# Substitutions in an antibody Fv against very-short-patch-repair endonuclease

The starting design is an antibody Fv, made of a VH and a VL chain, that sits against a mostly helical surface of very-short-patch-repair endonuclease from Hyphomicrobiales. All structures and binding outcomes here come from a structure prediction model, not from measurement.

Target: MRKRMTAGEQKLWSELREFRRYYGIHVRKQAPIGPYVVDFVIHDKGLVVEVDGEHHCLPDQIMSDRRRDEWLAGQGYRVLRLTTGELGESFDGCIEEILKEIGLMK

Starting design: VH: QVQLVQSGAEVKKPGASVKVSCKGSGYDFTNNYMHWVRQAPGQRLEWIGEIFPGDSETKYNQKFKGRVTLTVDISASTAYMELSSLRSEDTAVYYCARTDTERPELGIDIWGQGTLVTVSS VL: DVVMTQSPLSLPVTPGEPASISCRSSQSVLYRGGPIYLNWYLQKPGQSPQLLIYGASNRYSGVPDRFSGSGSGTDFTLKISRVEAEDVGVYYCMQSLHFPFTFGQGTKVEIK

In silico complex, binder last:
Amino acid sequence: MRKRMTAGEQKLWSELREFRRYYGIHVRKQAPIGPYVVDFVIHDKGLVVEVDGEHHCLPDQIMSDRRRDEWLAGQGYRVLRLTTGELGESFDGCIEEILKEIGLMK
Amino acid sequence: QVQLVQSGAEVKKPGASVKVSCKGSGYDFTNNYMHWVRQAPGQRLEWIGEIFPGDSETKYNQKFKGRVTLTVDISASTAYMELSSLRSEDTAVYYCARTDTERPELGIDIWGQGTLVTVSS
Amino acid sequence: DVVMTQSPLSLPVTPGEPASISCRSSQSVLYRGGPIYLNWYLQKPGQSPQLLIYGASNRYSGVPDRFSGSGSGTDFTLKISRVEAEDVGVYYCMQSLHFPFTFGQGTKVEIK
């Protein structure tokens, strides 16, 4: 069963879903890629965006994230990780970082 | 050639509903926004709302909240705008118009020919 | 709602002379380091609106180069370097960043 989106993910999604309007960029939420379900993906740009909670700082989760990211890189996807703290403190900065990663901002 | 062709003029009484159709051709109907805009006589253009046919997601101008419904029939490449509880001030030309997601910088680029809706008491 | 204010509302011109139309938005129409969501439309008598200028300053395909747009932030200008008879109609600015999308009042350009 896919997990429900957190409040931070829902807020991010509400902005990312508008990218098709403003940039012609189609973002998929909760998207399966191989053995993984990613929070957001922009297939045409090879970008995965993950929203991490405070528990993602644990050593086992860092190693699991590293293996996941390496597998995704082998499939042509870069991973941008954002924390719920970053989204809460600098939401616009997070959006700008995504735009930089897909070449729409310097 | 991209075309938006709308249904013909309508005359309605106050309290009735009207449903205007807009058939799109020459482009990917499912992957482009369809907007509805109206123009009352001597007045500015007024955006009613939009629908994305691929997922039926809508946004409405709150001025029309509860009275307007936007729908699509993908198999017919046709969008519909239904406006209920008509008043005399709803007399206007109603336009469909699109945004091409392959050229999003253009905004609304192609317009239908317009449909006159007259609401007479 | 974002208020779009055009000036003048009526603009009689002599053919061959320049024309200038201003549009002011009550909020910025610049999106996140990206495009300016300010368009100009011409509605000729009895016709649908047609796109002239997008992104404040870019001519749409097929639009003659006597039309030019400029501005940033909240203040925008459409210029016609030499008005021709076919330029008669009502000119609208529109913002498409903030919902609902909003249009200016229109500027009626006429030959005097």

Numbering is sequential along each chain and follows no antibody scheme.

VH faces a charged patch. Its Glu50 forms a salt bridge with target Arg21, Asp55 with target Arg20, Glu57 with target Arg17 and Arg20, and Lys59 with target Glu18. VH Tyr33 and Phe52 lie against target Arg20, while VH Tyr33 and VL Phe99 meet target Arg21.

Next to this patch, target Tyr22 is surrounded by VH Pro104 and VL Tyr31, Tyr37 and Leu97, the first two also touching target Tyr23. VL Arg32 pairs with target Glu15 and Asp92.

Each round compares one substitution with the working design, the best-ranked variant so far.

## Round 1: VH Asp55Tyr

Problem: What happens when an aromatic ring replaces this CDR-H2 acid?

Solution: The variant is predicted to bind worse, so Asp55 stays. Tyrosine lacks the charge for aspartate's salt bridge to target Arg20. That is a plausible cause, but the variant cannot be placed reliably on the target, leaving its contacts unknown.

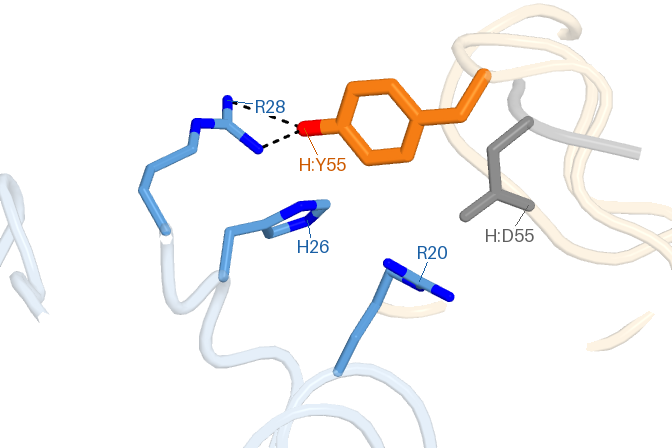
VH Asp55Tyr, with the old side chain in gray, the new one in orange, and target Arg20, His26 and Arg28 in blue. The close-ups each come from a single predicted structure, whose polar contacts are dashed; the text counts only contacts that most of the models share.

## Round 2: VL Ser96Val

Problem: Does a branched, nonpolar side chain matter at this CDR-L3 position?

Solution: Predicted binding is about the same, and serine is kept. Both residues only graze target Tyr22, which probably leaves their chemistry little to act on.

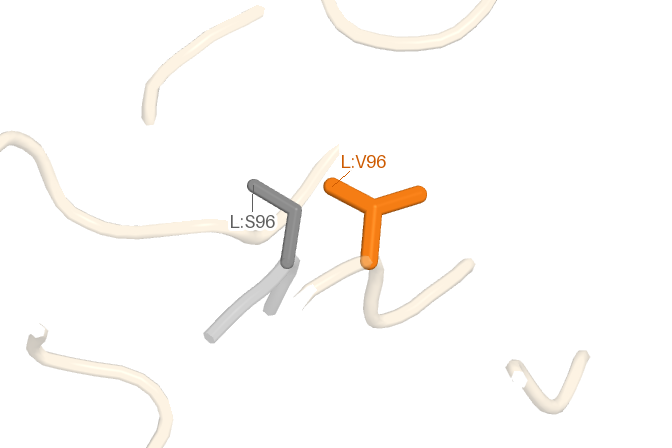
VL Ser96Val, with no target residue near enough to be drawn.

## Round 3: VH Glu57Trp

Problem: How does CDR-H2 respond to a bulky indole in place of glutamate?

Solution: The modelled interaction holds level, and Glu57 remains. Glutamate bridges to target Arg17 and Arg20 but lies near the like charge of target Glu18. Tryptophan simply rests against Arg17. New packing and relief from repulsion may offset the lost salt bridges.

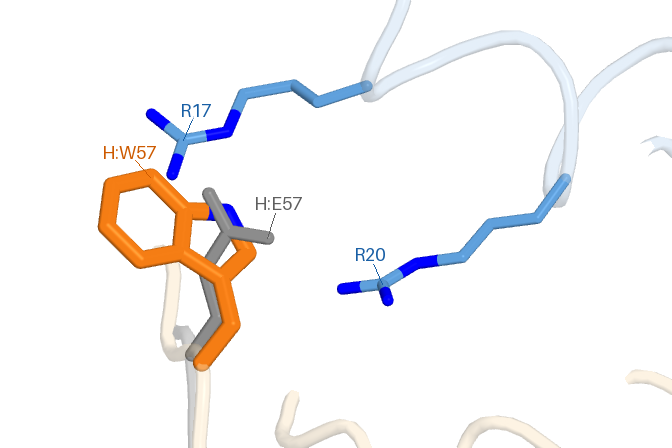
VH Glu57Trp beside target Arg17 and Arg20.

## Round 4: VL Tyr31Glu

Problem: What follows when this CDR-L1 ring becomes an acid?

Solution: The modelled interface deteriorates sharply, so Tyr31 stays. Its ring packs against target Tyr22 and Tyr23. Glutamate gives up that aromatic surface and might also be repelled by target Glu15, although the variant's placement is too uncertain to confirm this.

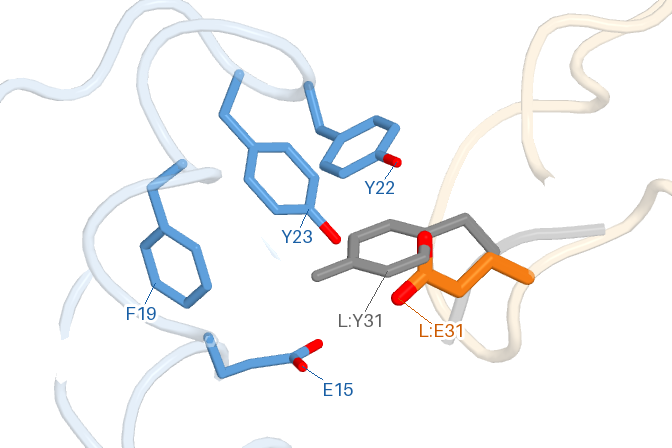
VL Tyr31Glu laid onto the working design's pose, with target Glu15, Phe19, Tyr22 and Tyr23.

## Round 5: VH Glu57Gln

Problem: What if this CDR-H2 residue keeps its shape but loses its charge?

Solution: The variant is predicted to bind about as well and is not adopted. The salt bridges give way to packing against target Arg17 and a hydrogen bond to target Arg20. Together with the tryptophan result, this suggests that charge is optional here.

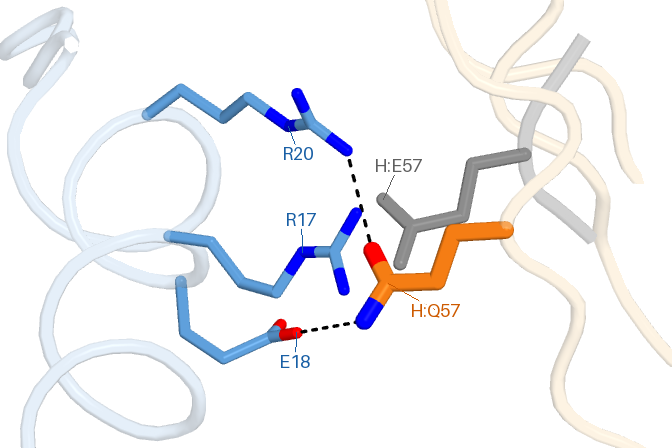
VH Glu57Gln with target Arg17, Glu18 and Arg20.

## Round 6: VL Arg32Tyr

Problem: How does trading a positive charge for an aromatic ring affect CDR-L1?

Solution: The modelled interaction gets stronger, and Tyr32 enters the working design. Arginine's salt bridges to target Glu15 and Asp92 disappear. Tyrosine instead hydrogen-bonds to Asp92 and lies against target Asp92, Ile95, Glu96 and Leu99. Nearby, VL Tyr31 gains contact with target Glu15, and VL Pro35 with target Tyr23. A ring with a polar tip seems to suit this partly acidic, partly hydrophobic surface.

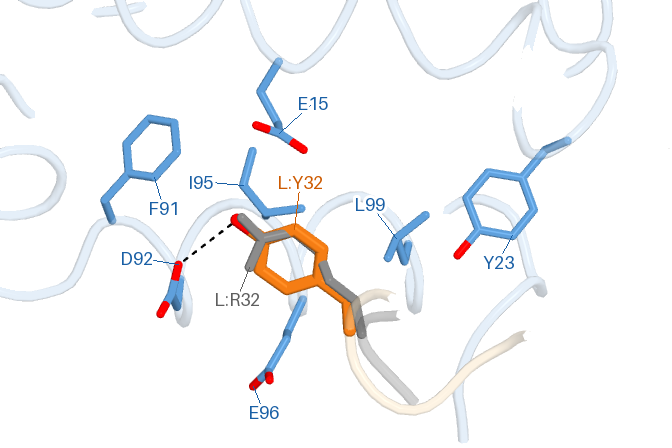
VL Arg32Tyr among target Glu15, Tyr23, Phe91, Asp92, Ile95, Glu96 and Leu99.

## Round 7: VL Pro35Leu

Problem: What does leucine do in place of this CDR-L1 proline?

Solution: This variant is predicted to bind better, so Leu35 is carried forward. Either residue packs against target Tyr23, but VL Tyr32 now adds a backbone hydrogen bond to that tyrosine. Removing proline's backbone constraint may let the loop settle more favorably.

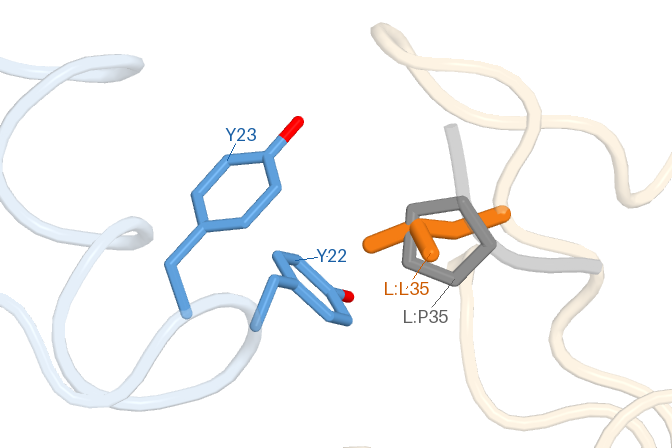
VL Pro35Leu next to target Tyr22 and Tyr23.

## Round 8: VH Asp55Glu

Problem: Does lengthening this CDR-H2 acid by one carbon make a difference?

Solution: The modelled interaction is essentially unchanged, and Asp55 is retained. The salt bridge moves from target Arg20 to target Arg28. Since tyrosine fares worse than aspartate here, negative charge appears to matter more than which arginine receives it.

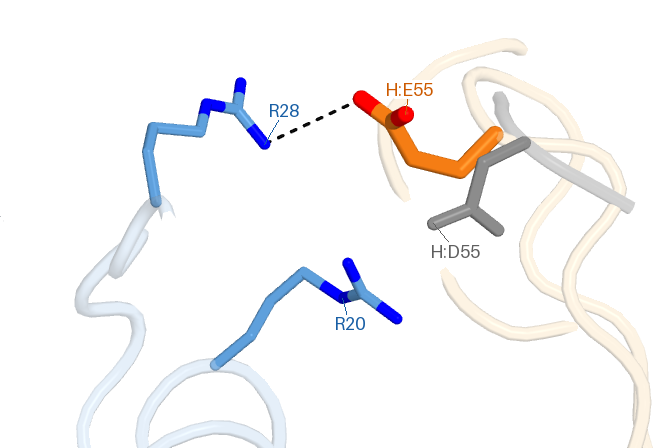
VH Asp55Glu with target Arg20 and Arg28.

## Round 9: VH Tyr33Val

Problem: What is the effect of a compact aliphatic residue at this CDR-H1 position?

Solution: The variant is predicted to bind far worse, and Tyr33 stays. Tyrosine hydrogen-bonds to target Arg20 and packs against both Arg20 and Arg21, whereas valine makes no lasting contact. It is probably too short to reach them, and it has no hydroxyl to offer.

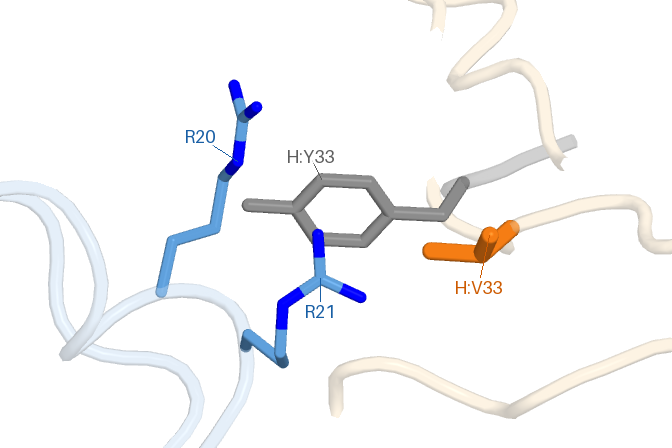
VH Tyr33Val beside target Arg20 and Arg21.

## Round 10: VH Thr58Ile

Problem: What comes of making this CDR-H2 residue more hydrophobic?

Solution: Predicted binding hardly moves, so threonine remains. Neither side chain engages the target steadily, even though both neighbors in the loop do.

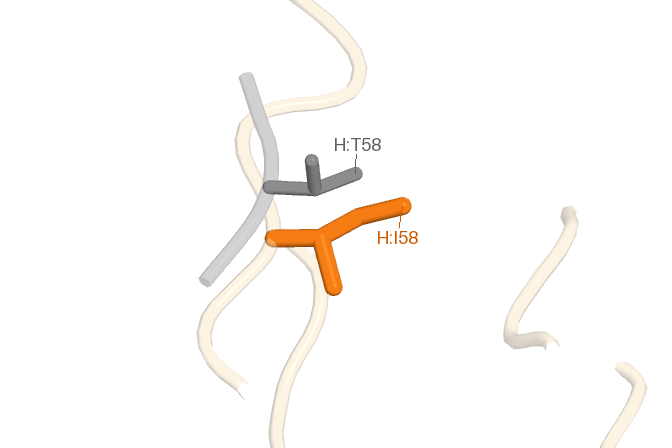
VH Thr58Ile, with no target residue close enough to show.

## Round 11: VL Tyr32Lys

Problem: How does a positive charge fare on returning to this CDR-L1 position as lysine?

Solution: The modelled interaction gets much weaker, and Tyr32 is kept. Lysine holds no steady contact, giving up tyrosine's packing against target Glu15, Asp92, Ile95 and Leu99 and its hydrogen bonds to target Tyr23 and Asp92. VL Tyr31 also loses its hold on target Glu15.

Meanwhile, VH Glu57 approaches the like charge of target Glu18, and VH Thr101 gains a hydrogen bond to target His26, suggesting that the Fv shifts. Both basic residues rank below tyrosine here, so packing probably counts for more than charge pairing.

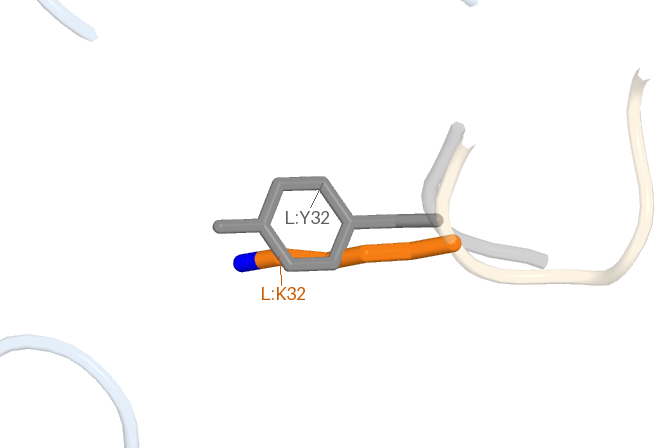
VL Tyr32Lys, with the earlier binder laid onto the new pose and no target residue near enough to be drawn.

## Round 12: VH Thr99Trp

Problem: What happens when a small CDR-H3 residue becomes tryptophan?

Solution: The modelled interface improves, and Trp99 joins the working design. Threonine has no stable contact, but tryptophan packs against target Arg21 and Tyr22 and hydrogen-bonds to the Arg21 backbone. It seems to fill unused space, outweighing the loss of contact between VL Tyr32 and target Leu99.

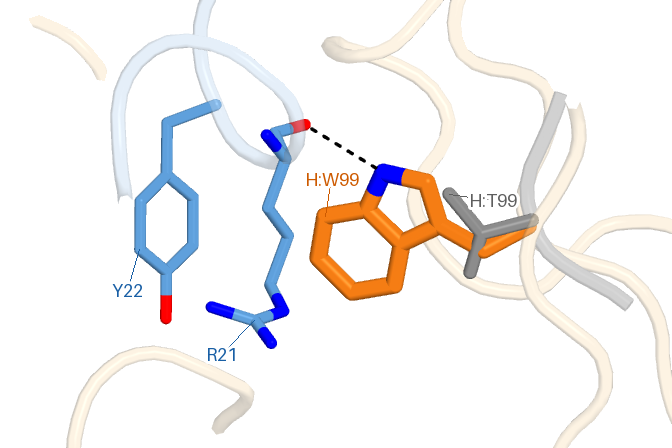
VH Thr99Trp with target Arg21 and Tyr22.

## Round 13: VL Leu97Tyr

Problem: How does an aromatic side chain compare with this CDR-L3 leucine?

Solution: Tyrosine makes the modelled interaction weaker, so Leu97 stays. The backbone hydrogen bond to target Tyr22 survives, but leucine's packing against that residue is lost. The larger, flat ring may fit this space poorly.

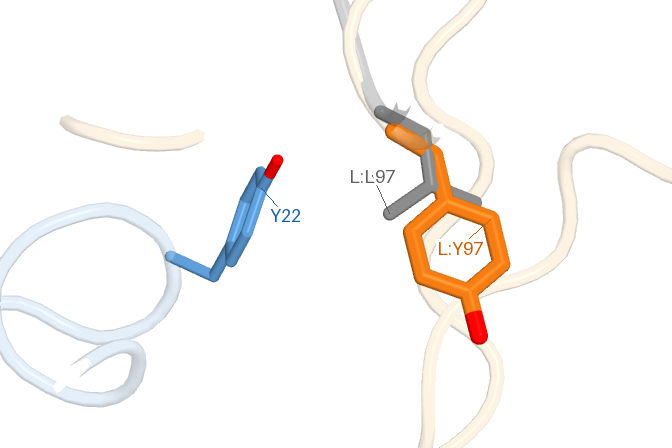
VL Leu97Tyr beside target Tyr22.

## Round 14: VL Tyr37Gln

Problem: What results from replacing this CDR-L1 ring with a flexible amide?

Solution: The design is predicted to bind better, and Gln37 is adopted. Glutamine still packs against target Tyr22 but lacks tyrosine's hydrogen bond to its backbone. VL Leu35 gains packing with Tyr22, while VL Leu97 loses it. A slimmer side chain may ease crowding, though the contacts alone do not explain the gain.

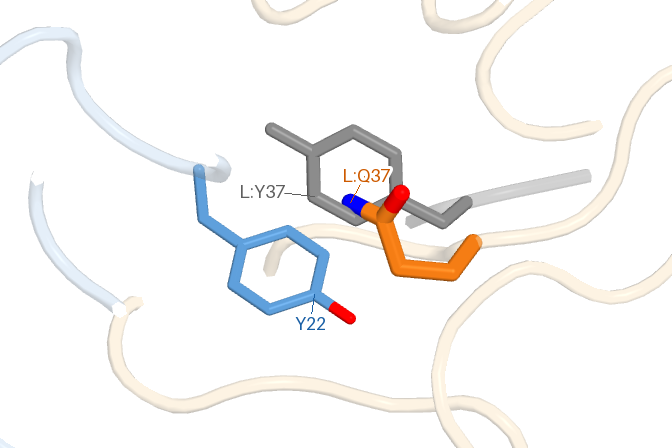
VL Tyr37Gln next to target Tyr22.

## Round 15: VL Tyr31Gly

Problem: What if this CDR-L1 position has no side chain at all?

Solution: The modelled interface deteriorates, and Tyr31 is retained. Glycine keeps neither the hydrogen bond to target Glu15 nor the packing against target Glu15, Tyr22 and Tyr23. VL Tyr32 also parts from Glu15, and VL Leu35 from Tyr22. With glutamate unfavorable too, the ring appears important, both for its own contacts and for positioning its neighbors.

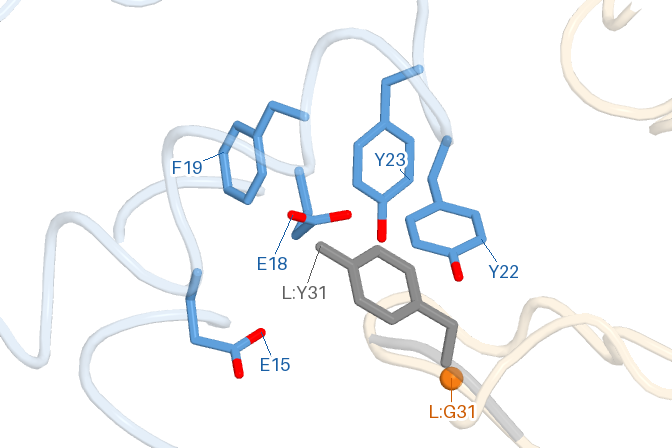
VL Tyr31Gly among target Glu15, Glu18, Phe19, Tyr22 and Tyr23.

## Round 16: VL Gln37Met

Problem: Does a nonpolar chain of similar length change anything at this CDR-L1 position?

Solution: The two are predicted to bind about equally, so Gln37 stays. Methionine also rests against target Tyr22, and VL Leu97 regains its packing there. Size and flexibility may matter more than polarity.

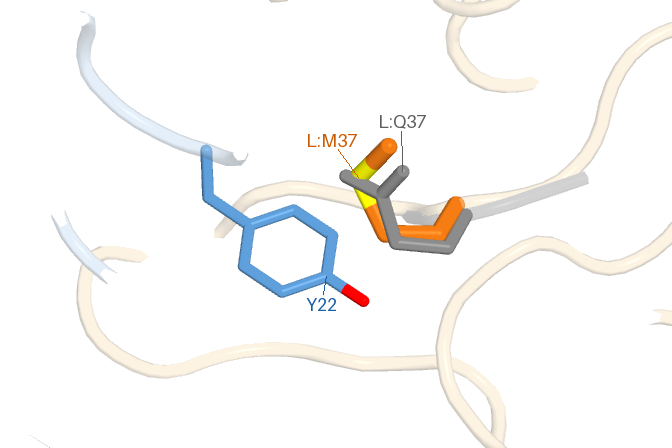
VL Gln37Met with target Tyr22.

## Round 17: VL Phe99Leu

Problem: How does CDR-L3 respond when phenylalanine becomes leucine?

Solution: The modelled interaction stays much as it is, and Phe99 remains. Phenylalanine lies against target Arg21, while leucine has no persistent contact, so this packing probably contributes little.

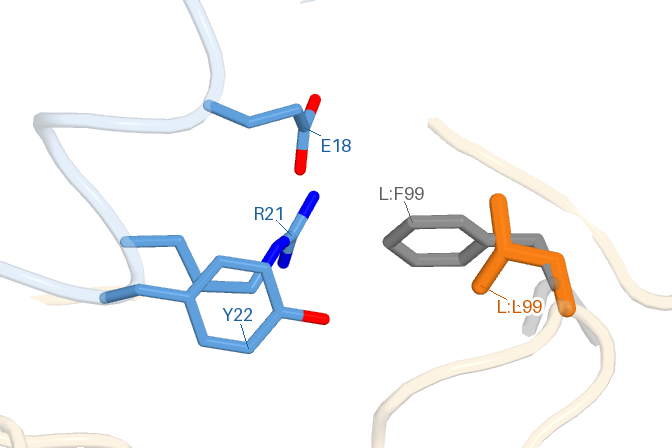
VL Phe99Leu near target Glu18, Arg21 and Tyr22.

## The design with VH Thr99Trp and VL Arg32Tyr, Pro35Leu and Tyr37Gln

The best-ranked variant is the working design from round 14, which carries these four substitutions. It is predicted to bind far better than the starting design, and its interface is modelled with confidence.

Final design: VH: QVQLVQSGAEVKKPGASVKVSCKGSGYDFTNNYMHWVRQAPGQRLEWIGEIFPGDSETKYNQKFKGRVTLTVDISASTAYMELSSLRSEDTAVYYCARWDTERPELGIDIWGQGTLVTVSS VL: DVVMTQSPLSLPVTPGEPASISCRSSQSVLYYGGLIQLNWYLQKPGQSPQLLIYGASNRYSGVPDRFSGSGSGTDFTLKISRVEAEDVGVYYCMQSLHFPFTFGQGTKVEIK

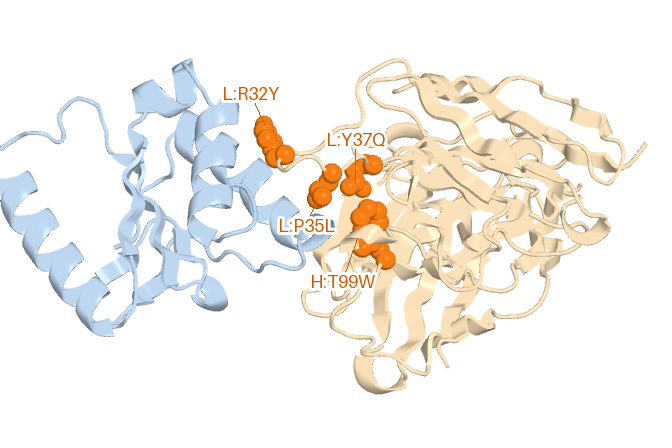
The whole final complex, with the target in pale blue, the binder in pale orange and the side chains that differ from the start as orange spheres.

## What this target wants from a binder

The predictions favor aromatic packing, supported by hydrogen bonds, around the target's helical stretch from Arg20 to Tyr23. VH Tyr33 covers the arginines, VH Trp99 spans Arg21 and Tyr22, and VL Tyr31 meets the tyrosines and Glu15. VL Tyr32 extends the interface to target Asp92 and Ile95.

Elsewhere around target Tyr22 and Tyr23, the predictions prefer nonaromatic side chains: leucine at VL 35 and 97, and glutamine or methionine at VL 37. They favor an acid of either length at VH 55, facing the target's arginines. VH 57 and 58 and VL 96 and 99 tolerate the substitutions tried, while the contacts of VH Glu50, Phe52, Lys59 and Pro104 remain untested.

The largest predicted losses come from replacing a key tyrosine: valine at VH 33, glutamate at VL 31 or lysine at VL 32. Glycine at VL 31 and tyrosine at VH 55 or VL 97 are also disfavored. Although this surface is rich in charges, the predictions mostly reward side chains that fit closely against it, and an opposite charge alone is a poor replacement for a well-placed ring.